The target was the IclR-ED domain-containing protein from the PVC group.

Target sequence: MRSLRDLGYVEQEEERGSYRLSERLNSLREYGRDEYLRNKALPLMQSLHAEFDETVNLGVLEGIYIRYAHVLETTQPLRWIVKPGARDAFHTTALGRAVVANLHEVQRERLIAKIGATLPSSKRRTAMAALKSELDATRERGWATEEEETVPGVACIAVPLASMGEPLVAVSVSVPVHRFPPERREEIKQAMLEAAGASAAGSGPGRKKAARKPQ

Starting minibinder sequence: SNEKELKDKLEFARKLKKRLEKRGWDATLKVRYDPKTNTVYIDIYISKEEYGLPSKSTIQILLKLKN

Folding the sequences together gives this model.
């Protein structure tokens, strides 16, 4: 007889059997979704990684957290890395700002309120107002940024993948601030916007591939 | 030399760890060697919890050893 325990889905502890099954099944479901999203976003991520050799992240909004579903790490010797499956609260990350800024107003306001509820009352009003302002600015310009708000020494730029049919997903480029002067930020930002726009339009403009000879 | 570069990178990592700790981060420094790539990894595991919201990350410094 083959059972879920034999396939690794059920723990042997009787007291916690259904709890451990629930955790295992949730992990398997997240893995399958991550494979789908990774395959969908990978061309965009690989293009950015190949051009800049900086860390490229794929983030998925789940509750108030951004979960890092896939990461292409820089090959450069100094880098900040995030383990796949790690989570950060959305409000300090460029990924989270990119996603949440483009949600429907009701959903966005709900998430802002949830962040506010985690803060002491003395800081809540000011922090919520700042977050609303940042999200409004993000929505207006079409891309998100943050500098050293998630982790010291790192700045990030993110673009949402809503235009590719993934409203809860974004891609970011993370760069140590010491090698991220304004002109490189502009260059990376423009490449990200172009890549997200080209992916959103589909693969249609094949003219750029065939019409341009190398060198 | 490899030894000089390692010493310099370790000193940089130790200073960074202290700076992070002053800013309220828990920081653990570990050094490991991967013989497959002939590379030393200096890892600083950092974490902080503010208002019940944990933050975790790793700062990694690579030194590819020269023959």
């Amino acid at each position: 007889m083959r059972s879920l325990r034999d396939l690794g889905y059920v723990e042997q502890e009787e007291e916690r059997g259904s709890y451990r099954l629930s955790e295992r099944l949730n992990s398997l479901r997240e893995y399958g979704r991550d494979e789908y999203l990774r395959n969908k976003a990978l061309p965009l991520m690989q293009s950015l990684h190949a051009e800049f050799d900086e860390t490229v992240n794929l983030g998925v909004l789940e509750g108030i957290y951004i979960r890092y579903a896939h990461v292409l790490e820089t090959t450069q010797p100094l880098r900040w890395i995030v383990k796949p499956g790690a989570r950060d609260a959305f409000h300090t990350t460029a990924l989270g700002r990119a996603v949440v800024a483009n949600l429907h107003e009701v959903q966005r306001e709900r998430l802002i309120a949830k962040i506010g509820a985690t803060l002491p009352s003395s800081k809540r009003r000011t922090a919520m107002a700042a977050l609303k302002s940042e999200l409004d600015a993000t929505r207006e310009r079409g891309w998100a940024t943050e500098e050293e708000e998630t982790v010291p020494g790192v700045a990030c730029i993110a673009v949402p993948l809503a235009s590719m049919g993934e409203p809860l997903v974004a891609v970011s480029v993370s760069v140590p601030v010491h090698r991220f002067p304004p002109e490189r930020r502009e260059e990376i930002k423009q490449a990200m916007l172009e890549a997200a726009g080209a992916s959103a339009a589909g693969s249609g403009p094949g003219r750029k591939k065939a019409a341009r000879k190398p060198q | 030399s490899n030894e000089k570069e390692l010493k310099d990178k370790l000193e940089f990592a130790r200073k960074l760890k202290k700076r992070l700790e002053k800013r309220g981060w828990d920081a653990t420094l570990k050094v490991r060697y991967d013989p497959k790539t002939n590379t030393v990894y200096i890892d600083i595991y950092i974490s902080k919890e503010e208002y019940g919201l944990p933050s975790k990350s790793t700062i990694q410094i690579l030194l590819k050893l020269k023959n």

All structures and binding effects described here were predicted by computation, and none was measured.

## Round 1: Gln60Arg and Leu62Phe

Placed in the starting sequence, Gln60Arg and Leu62Phe seemed unfavorable to predicted binding. Both original residues lay in the binder's third strand, where Gln60 paired its backbone with target Arg79 and Leu62 with target Pro77. The glutamine side chain also hydrogen-bonded to Arg79. The variant had no reliable bound structure. Repulsion between the two arginines was a plausible cause, although the changes were not tested separately.

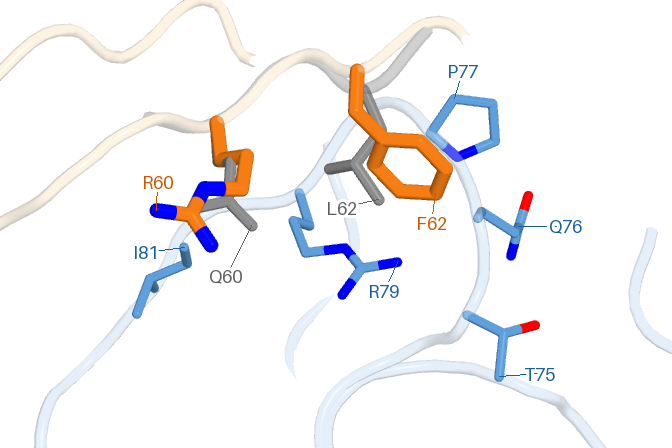
Gln60Arg and Leu62Phe near target Pro77, Arg79 and Ile81, with old side chains in gray, new ones in orange and target residues in blue. Throughout, dashed lines are the polar contacts of just the one model drawn; the text counts only contacts that most of the models share.

## Round 2: Ser57Met, Gln60Trp and Ile61Tyr

The variant carrying Ser57Met, Gln60Trp and Ile61Tyr was predicted to be a much weaker binder than the parent sequence. Ser57 had hydrogen-bonded to the backbone of target Ile81, Gln60 had bonded to target Arg79, and Ile61 had rested against target Leu78. With all three enlarged, the binder could not be placed with confidence, perhaps because the strand had traded polar contacts for bulk.

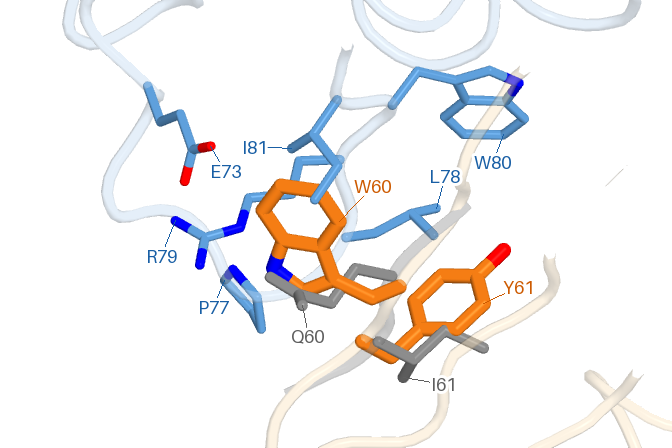
Gln60Trp and Ile61Tyr, overlaid on the earlier pose, near target Leu78, Arg79 and Trp80.

## Round 3: Pro54Ile and Leu63Lys

Following Pro54Ile and Leu63Lys, computed affinity decreased sharply relative to the parent sequence. Neither of these third-strand positions had been in steady contact with the target, yet no dependable binding mode remained. The contacts did not explain the loss.

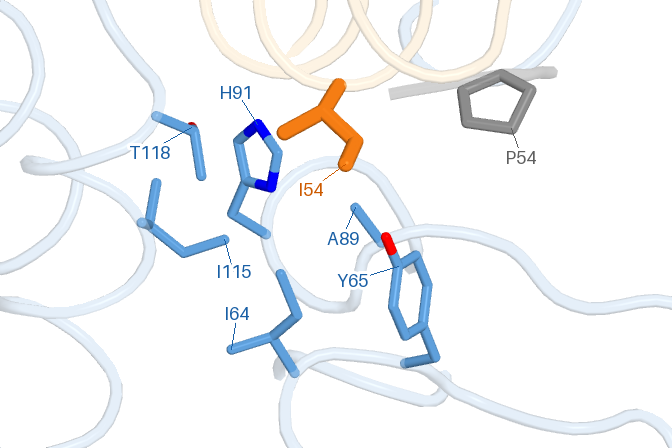
Pro54Ile, overlaid on the earlier pose, with target Tyr65, Ala89 and His91.

## Round 4: Leu20Lys, Ile46Lys and Pro54Arg

After Leu20Lys, Ile46Lys and Pro54Arg, modelled binding deteriorated greatly. Leu20, in the binder's first helix, had lain against target Pro152, while Ile46, in the second strand, had grazed target Val151. Pro54 had no regular partner. The variant gave no convincing complex, possibly because two charged side chains had been introduced beside a nonpolar stretch of target loop.

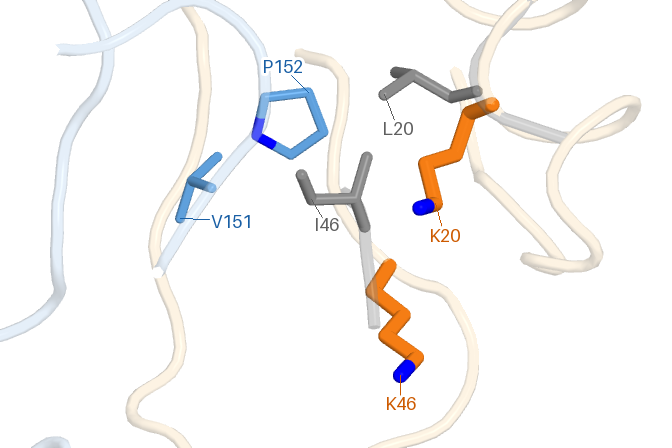
Leu20Lys and Ile46Lys, overlaid on the earlier pose, beside target Val151 and Pro152.

## Round 5: Gln60Phe

For this binder, Gln60Phe was predicted to hinder binding severely. This change alone left the bound arrangement uncertain. A phenyl ring cannot replace the glutamine's side-chain hydrogen bond to target Arg79, which suggested that the site preferred a polar partner to a bulky aromatic one. The starting design remained the parent sequence.

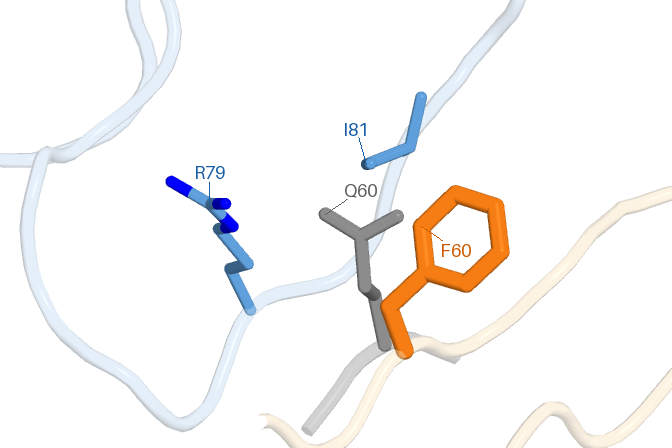
Gln60Phe beside target Arg79 and Ile81.

## Round 6: Leu53Ile and Leu62Trp

For Leu53Ile with Leu62Trp, the prediction was improved binding relative to the parent sequence. At one end of the third strand, Ile53 kept the contact with target Thr118 and exchanged target Tyr65 for Ala89. At the other, Trp62 stayed paired with target Pro77 and gave up packing against Arg79, but now lay against Gln76 and hydrogen-bonded to its backbone. An indole offers both a broad face and a hydrogen-bond donor, which may have suited this loop. Binder Trp25 and Ile46 also gained contact with target Val151. Both changes were carried forward.

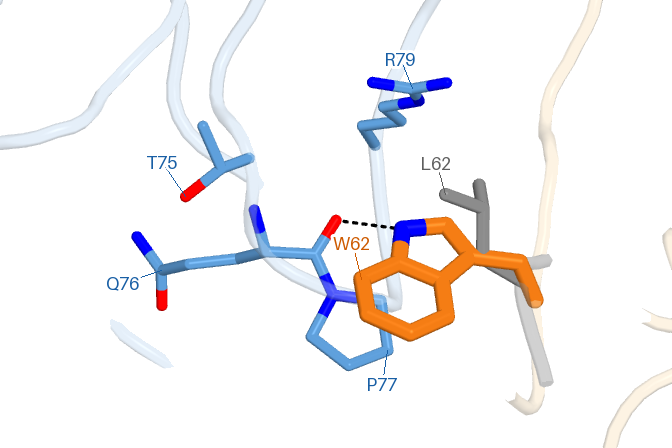
Leu62Trp beside target Gln76, Pro77 and Arg79.

## Round 7: Pro54Trp and Gln60Glu

In the new parent sequence, Pro54Trp and Gln60Glu appeared highly favorable to computed binding. Glu60 preserved the backbone pairing with target Arg79 and the contact with Ile81, while a salt bridge to Arg79 replaced the neutral hydrogen bond. Position 54 remained peripheral, brushing target Asp88 as proline and Arg87 as tryptophan. The charge pair offered the likelier explanation, though its effect was not isolated. Both changes were retained.

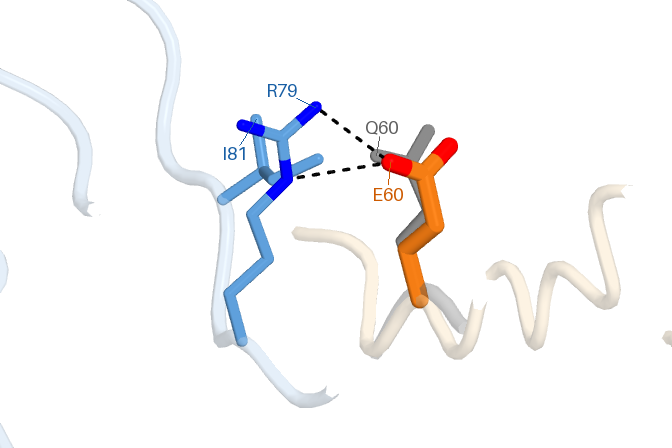
Gln60Glu beside target Arg79 and Ile81.

## Round 8: Ile59Phe

As a variant of the parent sequence, Ile59Phe was modelled as a stronger binder. In the middle of the third strand, the isoleucine had only skimmed target Leu78, Arg79, Trp80 and Pro152. Phenylalanine settled against target Trp80, Val151 and Val154, apparently filling a hydrophobic space that the shorter side chain had left open. Elsewhere, binder Trp62 gained a hydrogen bond to the backbone of target Thr75, and binder Ile46 lost contact with Val151. Phe59 joined the parent sequence.

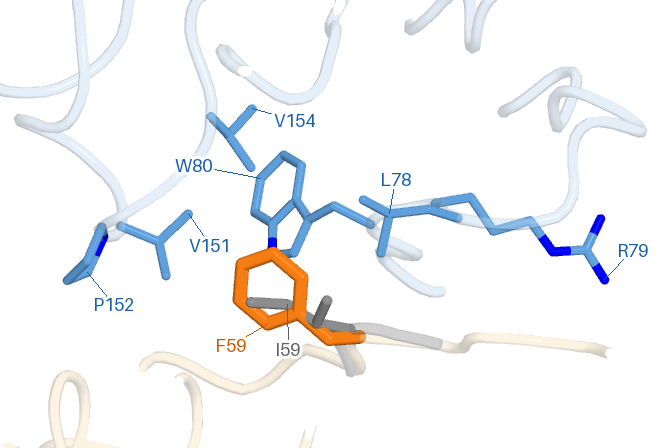
Ile59Phe among target Trp80, Val151 and Val154.

## Round 9: Arg23Trp, Thr58Tyr and Ile61Tyr

With Arg23Trp, Thr58Tyr and Ile61Tyr, predicted affinity increased over that of the parent sequence. In the first helix, Arg23 had touched target Pro152 and hydrogen-bonded to the backbone of Glu148. Tryptophan gave up that bond but spread across target Glu148, Thr150, Val151 and Pro152. Nearby, binder Arg19 reached Pro152 and Leu20 reached Val151, while Trp25 left Pro152 and bonded to the Thr150 backbone.

On the third strand, Tyr58 kept its backbone pairing with target Ile81 and added packing against Ile81 and Lys83, and Tyr61 covered target Pro77 as well as Leu78. The broader aromatic coverage probably outweighed the contacts lost between binder Tyr51 and target Leu119 and between binder Glu60 and target Ile81. All three changes were kept.

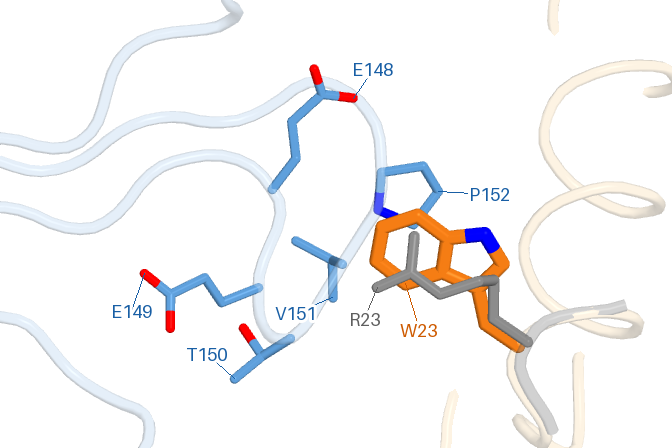
Arg23Trp beside target residues Glu148 through Pro152.

## Round 10: Leu20Phe and Ser57Asp

After Leu20Phe and Ser57Asp, predicted binding deteriorated markedly. Ser57 had hydrogen-bonded to target Trp80 and fitted against Trp80 and Val82. Aspartate kept only the Trp80 packing and brought a negative charge close to target Asp88, a likely source of repulsion. In the helix, Phe20 held target Pro152 but lost Val151, and binder Trp23 and Trp25 both parted from target Thr150. Neither change was adopted.

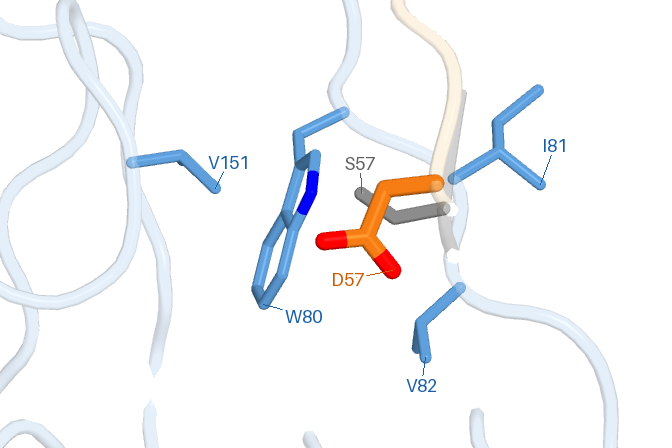
Ser57Asp near target Trp80, Ile81 and Val82.

## Round 11: Ile53Lys, Ser57Phe and Trp62Phe

Together, Ile53Lys, Ser57Phe and Trp62Phe greatly hindered modelled binding. In the parent sequence, Ile53 lay against target Tyr65, Arg87 and Asp88, Ser57 bonded to target Trp80, and Trp62 bonded to the backbone of target Gln76. The variant had no trustworthy placement and was discarded. Neither phenylalanine could have supplied those side-chain hydrogen bonds, and lysine may have been poorly tolerated near Arg87.

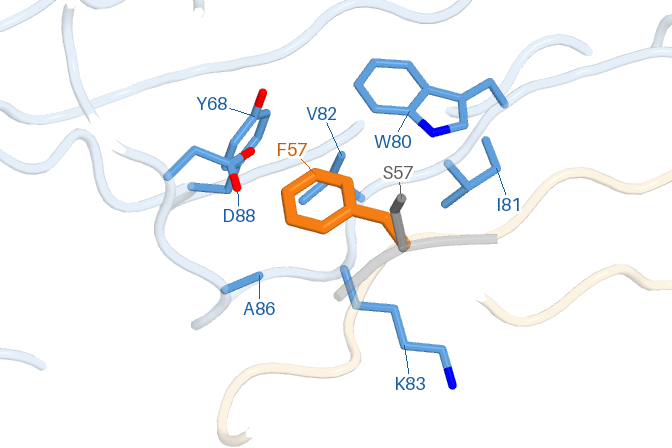
Ser57Phe, overlaid on the earlier pose, near target Trp80, Val82 and Asp88.

## Round 12: Trp25Asn

For Trp25Asn, the computed result was weaker binding than in the parent sequence. From a binder loop, the tryptophan had leaned on target Val151 and hydrogen-bonded to the backbone of Thr150. Asparagine made no lasting contact, presumably because its reach was too short. Binder Leu20 also lost Val151 and Trp23 lost Thr150, suggesting that Trp25 helped to seat its neighbors. The tryptophan stayed.

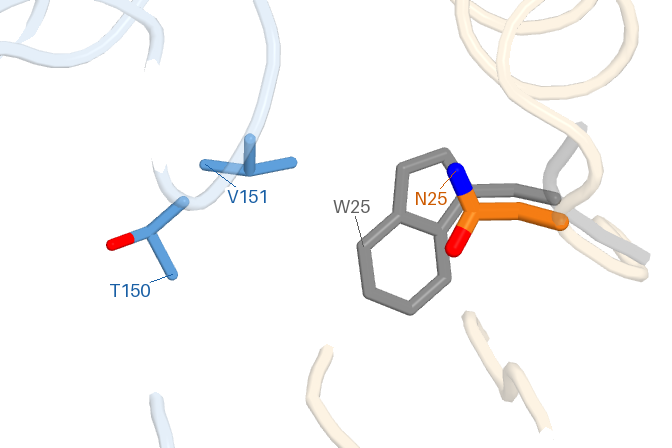
Trp25Asn near target Thr150 and Val151.

## Round 13: Phe12Ile and Ser55Phe

When placed in the parent sequence, Phe12Ile and Ser55Phe seemed strongly unfavorable to predicted binding. In the first helix, the smaller Ile12 no longer reached target Leu78 as Phe12 had. On the third strand, Phe55 lay against target Arg87 and Asp88 but sacrificed the serine's hydrogen bond to Asp88, probably a poor exchange on a charged surface. Binder Tyr51 gained target Thr118, whereas Leu20, Trp23 and Trp25 each lost contact with target Thr150 or Val151. The pair was dropped.

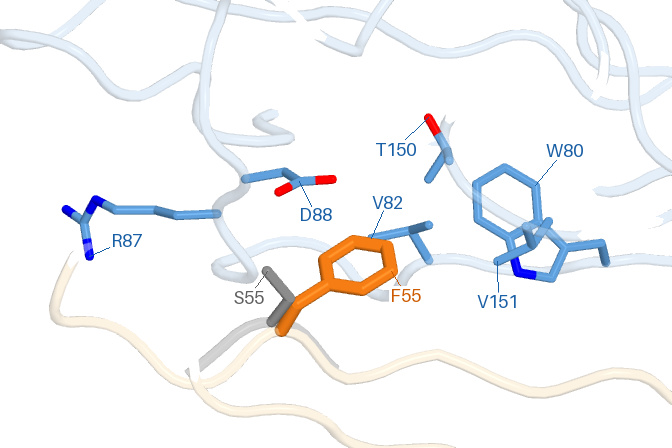
Ser55Phe near target Trp80, Arg87 and Asp88.

## Round 14: Leu20Phe

The variant with Leu20Phe alone was predicted to be a weaker binder than the parent sequence. Phe20 again touched target Pro152 without Val151. Binder Trp23 lost target Thr150 and Val151, and Trp25 lost its bond to Thr150. New contacts from binder Trp25, Ile46 and Phe59 to the same loop evidently did not compensate, so the larger ring may have disturbed a close fit. The milder loss than in round 10 implied that Ser57Asp had added its own penalty there. Leu20 was retained.

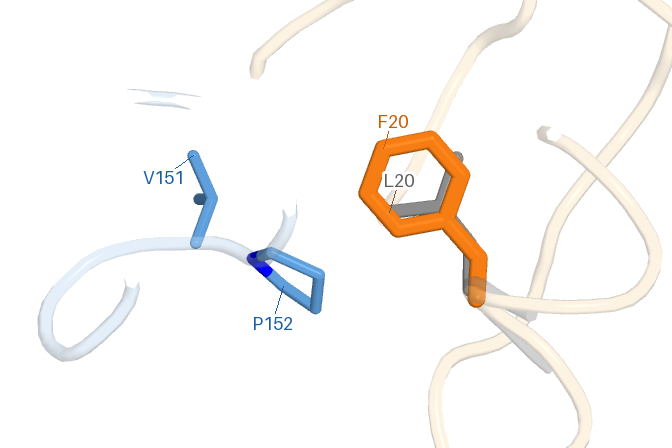
Leu20Phe beside target Val151 and Pro152.

## Round 15: Tyr51Leu, Tyr58His and Glu60Val

Following Tyr51Leu, Tyr58His and Glu60Val, expected affinity fell below that of the parent sequence. Tyr51, in a binder loop, had contacted target Ala89 and His91 and hydrogen-bonded to the latter. Leucine turned to target Ile64 and Thr118 instead. His58 lost target Lys83, and Val60 still touched target Arg79 but could form no salt bridge. All three positions kept their backbone hydrogen bonds, which pointed to lost side-chain interactions as the cause. The changes were set aside.

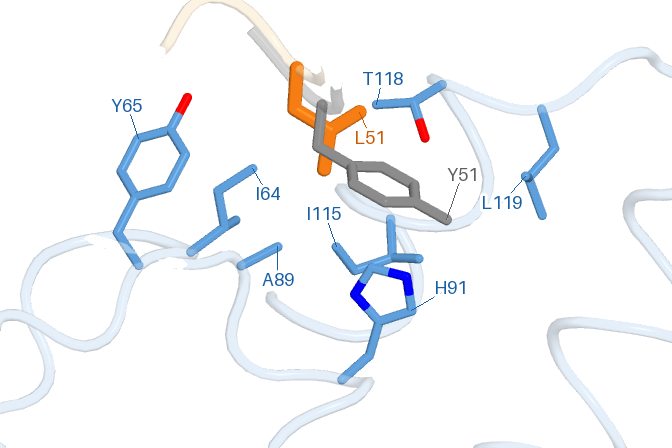
Tyr51Leu among target Ile64, Tyr65, His91 and Thr118.

## Round 16: Trp25Phe, Gly52Pro and Tyr58Ile

After Trp25Phe, Gly52Pro and Tyr58Ile, computed binding deteriorated steeply, and no well-defined complex emerged. Phe25 lacked the donor with which tryptophan had bonded to target Thr150, and Ile58 lacked the ring that had covered target Ile81 and Lys83. Gly52 had only grazed target Tyr65, but proline could have constrained its loop. The individual effects remained unresolved, and the parent sequence stood.

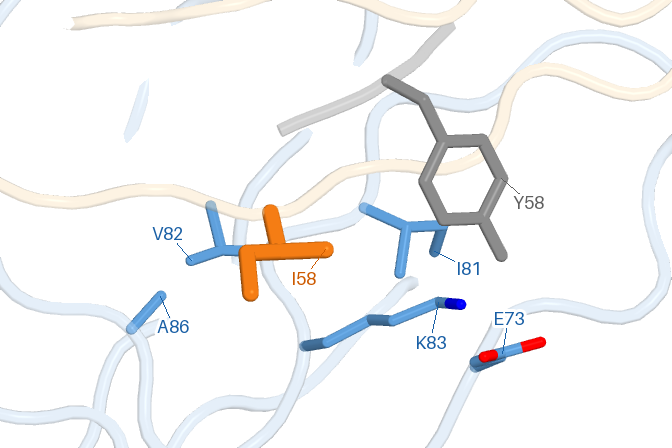
Tyr58Ile, overlaid on the earlier pose, near target Ile81, Val82 and Lys83.

## The resulting design

The best design was that of round 9, predicted to bind far better than the start and with a confidently modelled interface. It carried Arg23Trp, Leu53Ile, Pro54Trp, Thr58Tyr, Ile59Phe, Gln60Glu, Ile61Tyr and Leu62Trp.

Final sequence: SNEKELKDKLEFARKLKKRLEKWGWDATLKVRYDPKTNTVYIDIYISKEEYGIWSKSYFEYWLKLKN

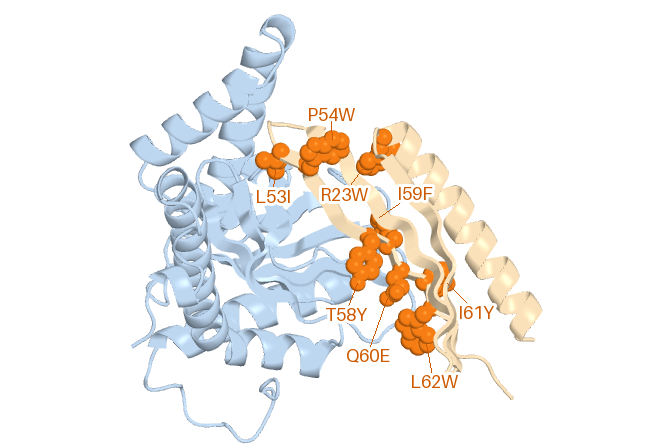
The whole final complex, with the target in pale blue, the binder in pale orange and side chains that differ from the start as orange spheres.

The predictions favored a binder strand whose positions 58, 60 and 62 paired through the backbone with target Ile81, Arg79 and Pro77. Along it, they favored glutamate at 60 opposite Arg79 and phenylalanine at 59 against target Trp80, Val151 and Val154. Tyrosines at 58 and 61, tryptophan at 62 and isoleucine at 53 also belonged to the preferred set, although each entered alongside other changes. Small polar serines at 55 and 57 suited target Asp88 and Trp80, while binder Phe12 and Tyr51 provided flanking contacts with target Leu78 and His91.

On the target loop from Glu148 to Pro152, the models favored a largely nonpolar cover, with leucine at binder position 20 and tryptophans at 23 and 25. Single changes argued for avoiding phenylalanine at 20 or 60 and asparagine at 25. Combined changes argued, less directly, against lysines facing target Val151 and Pro152, bulky replacements for the two serines, and like charges beside target Arg79 or Asp88.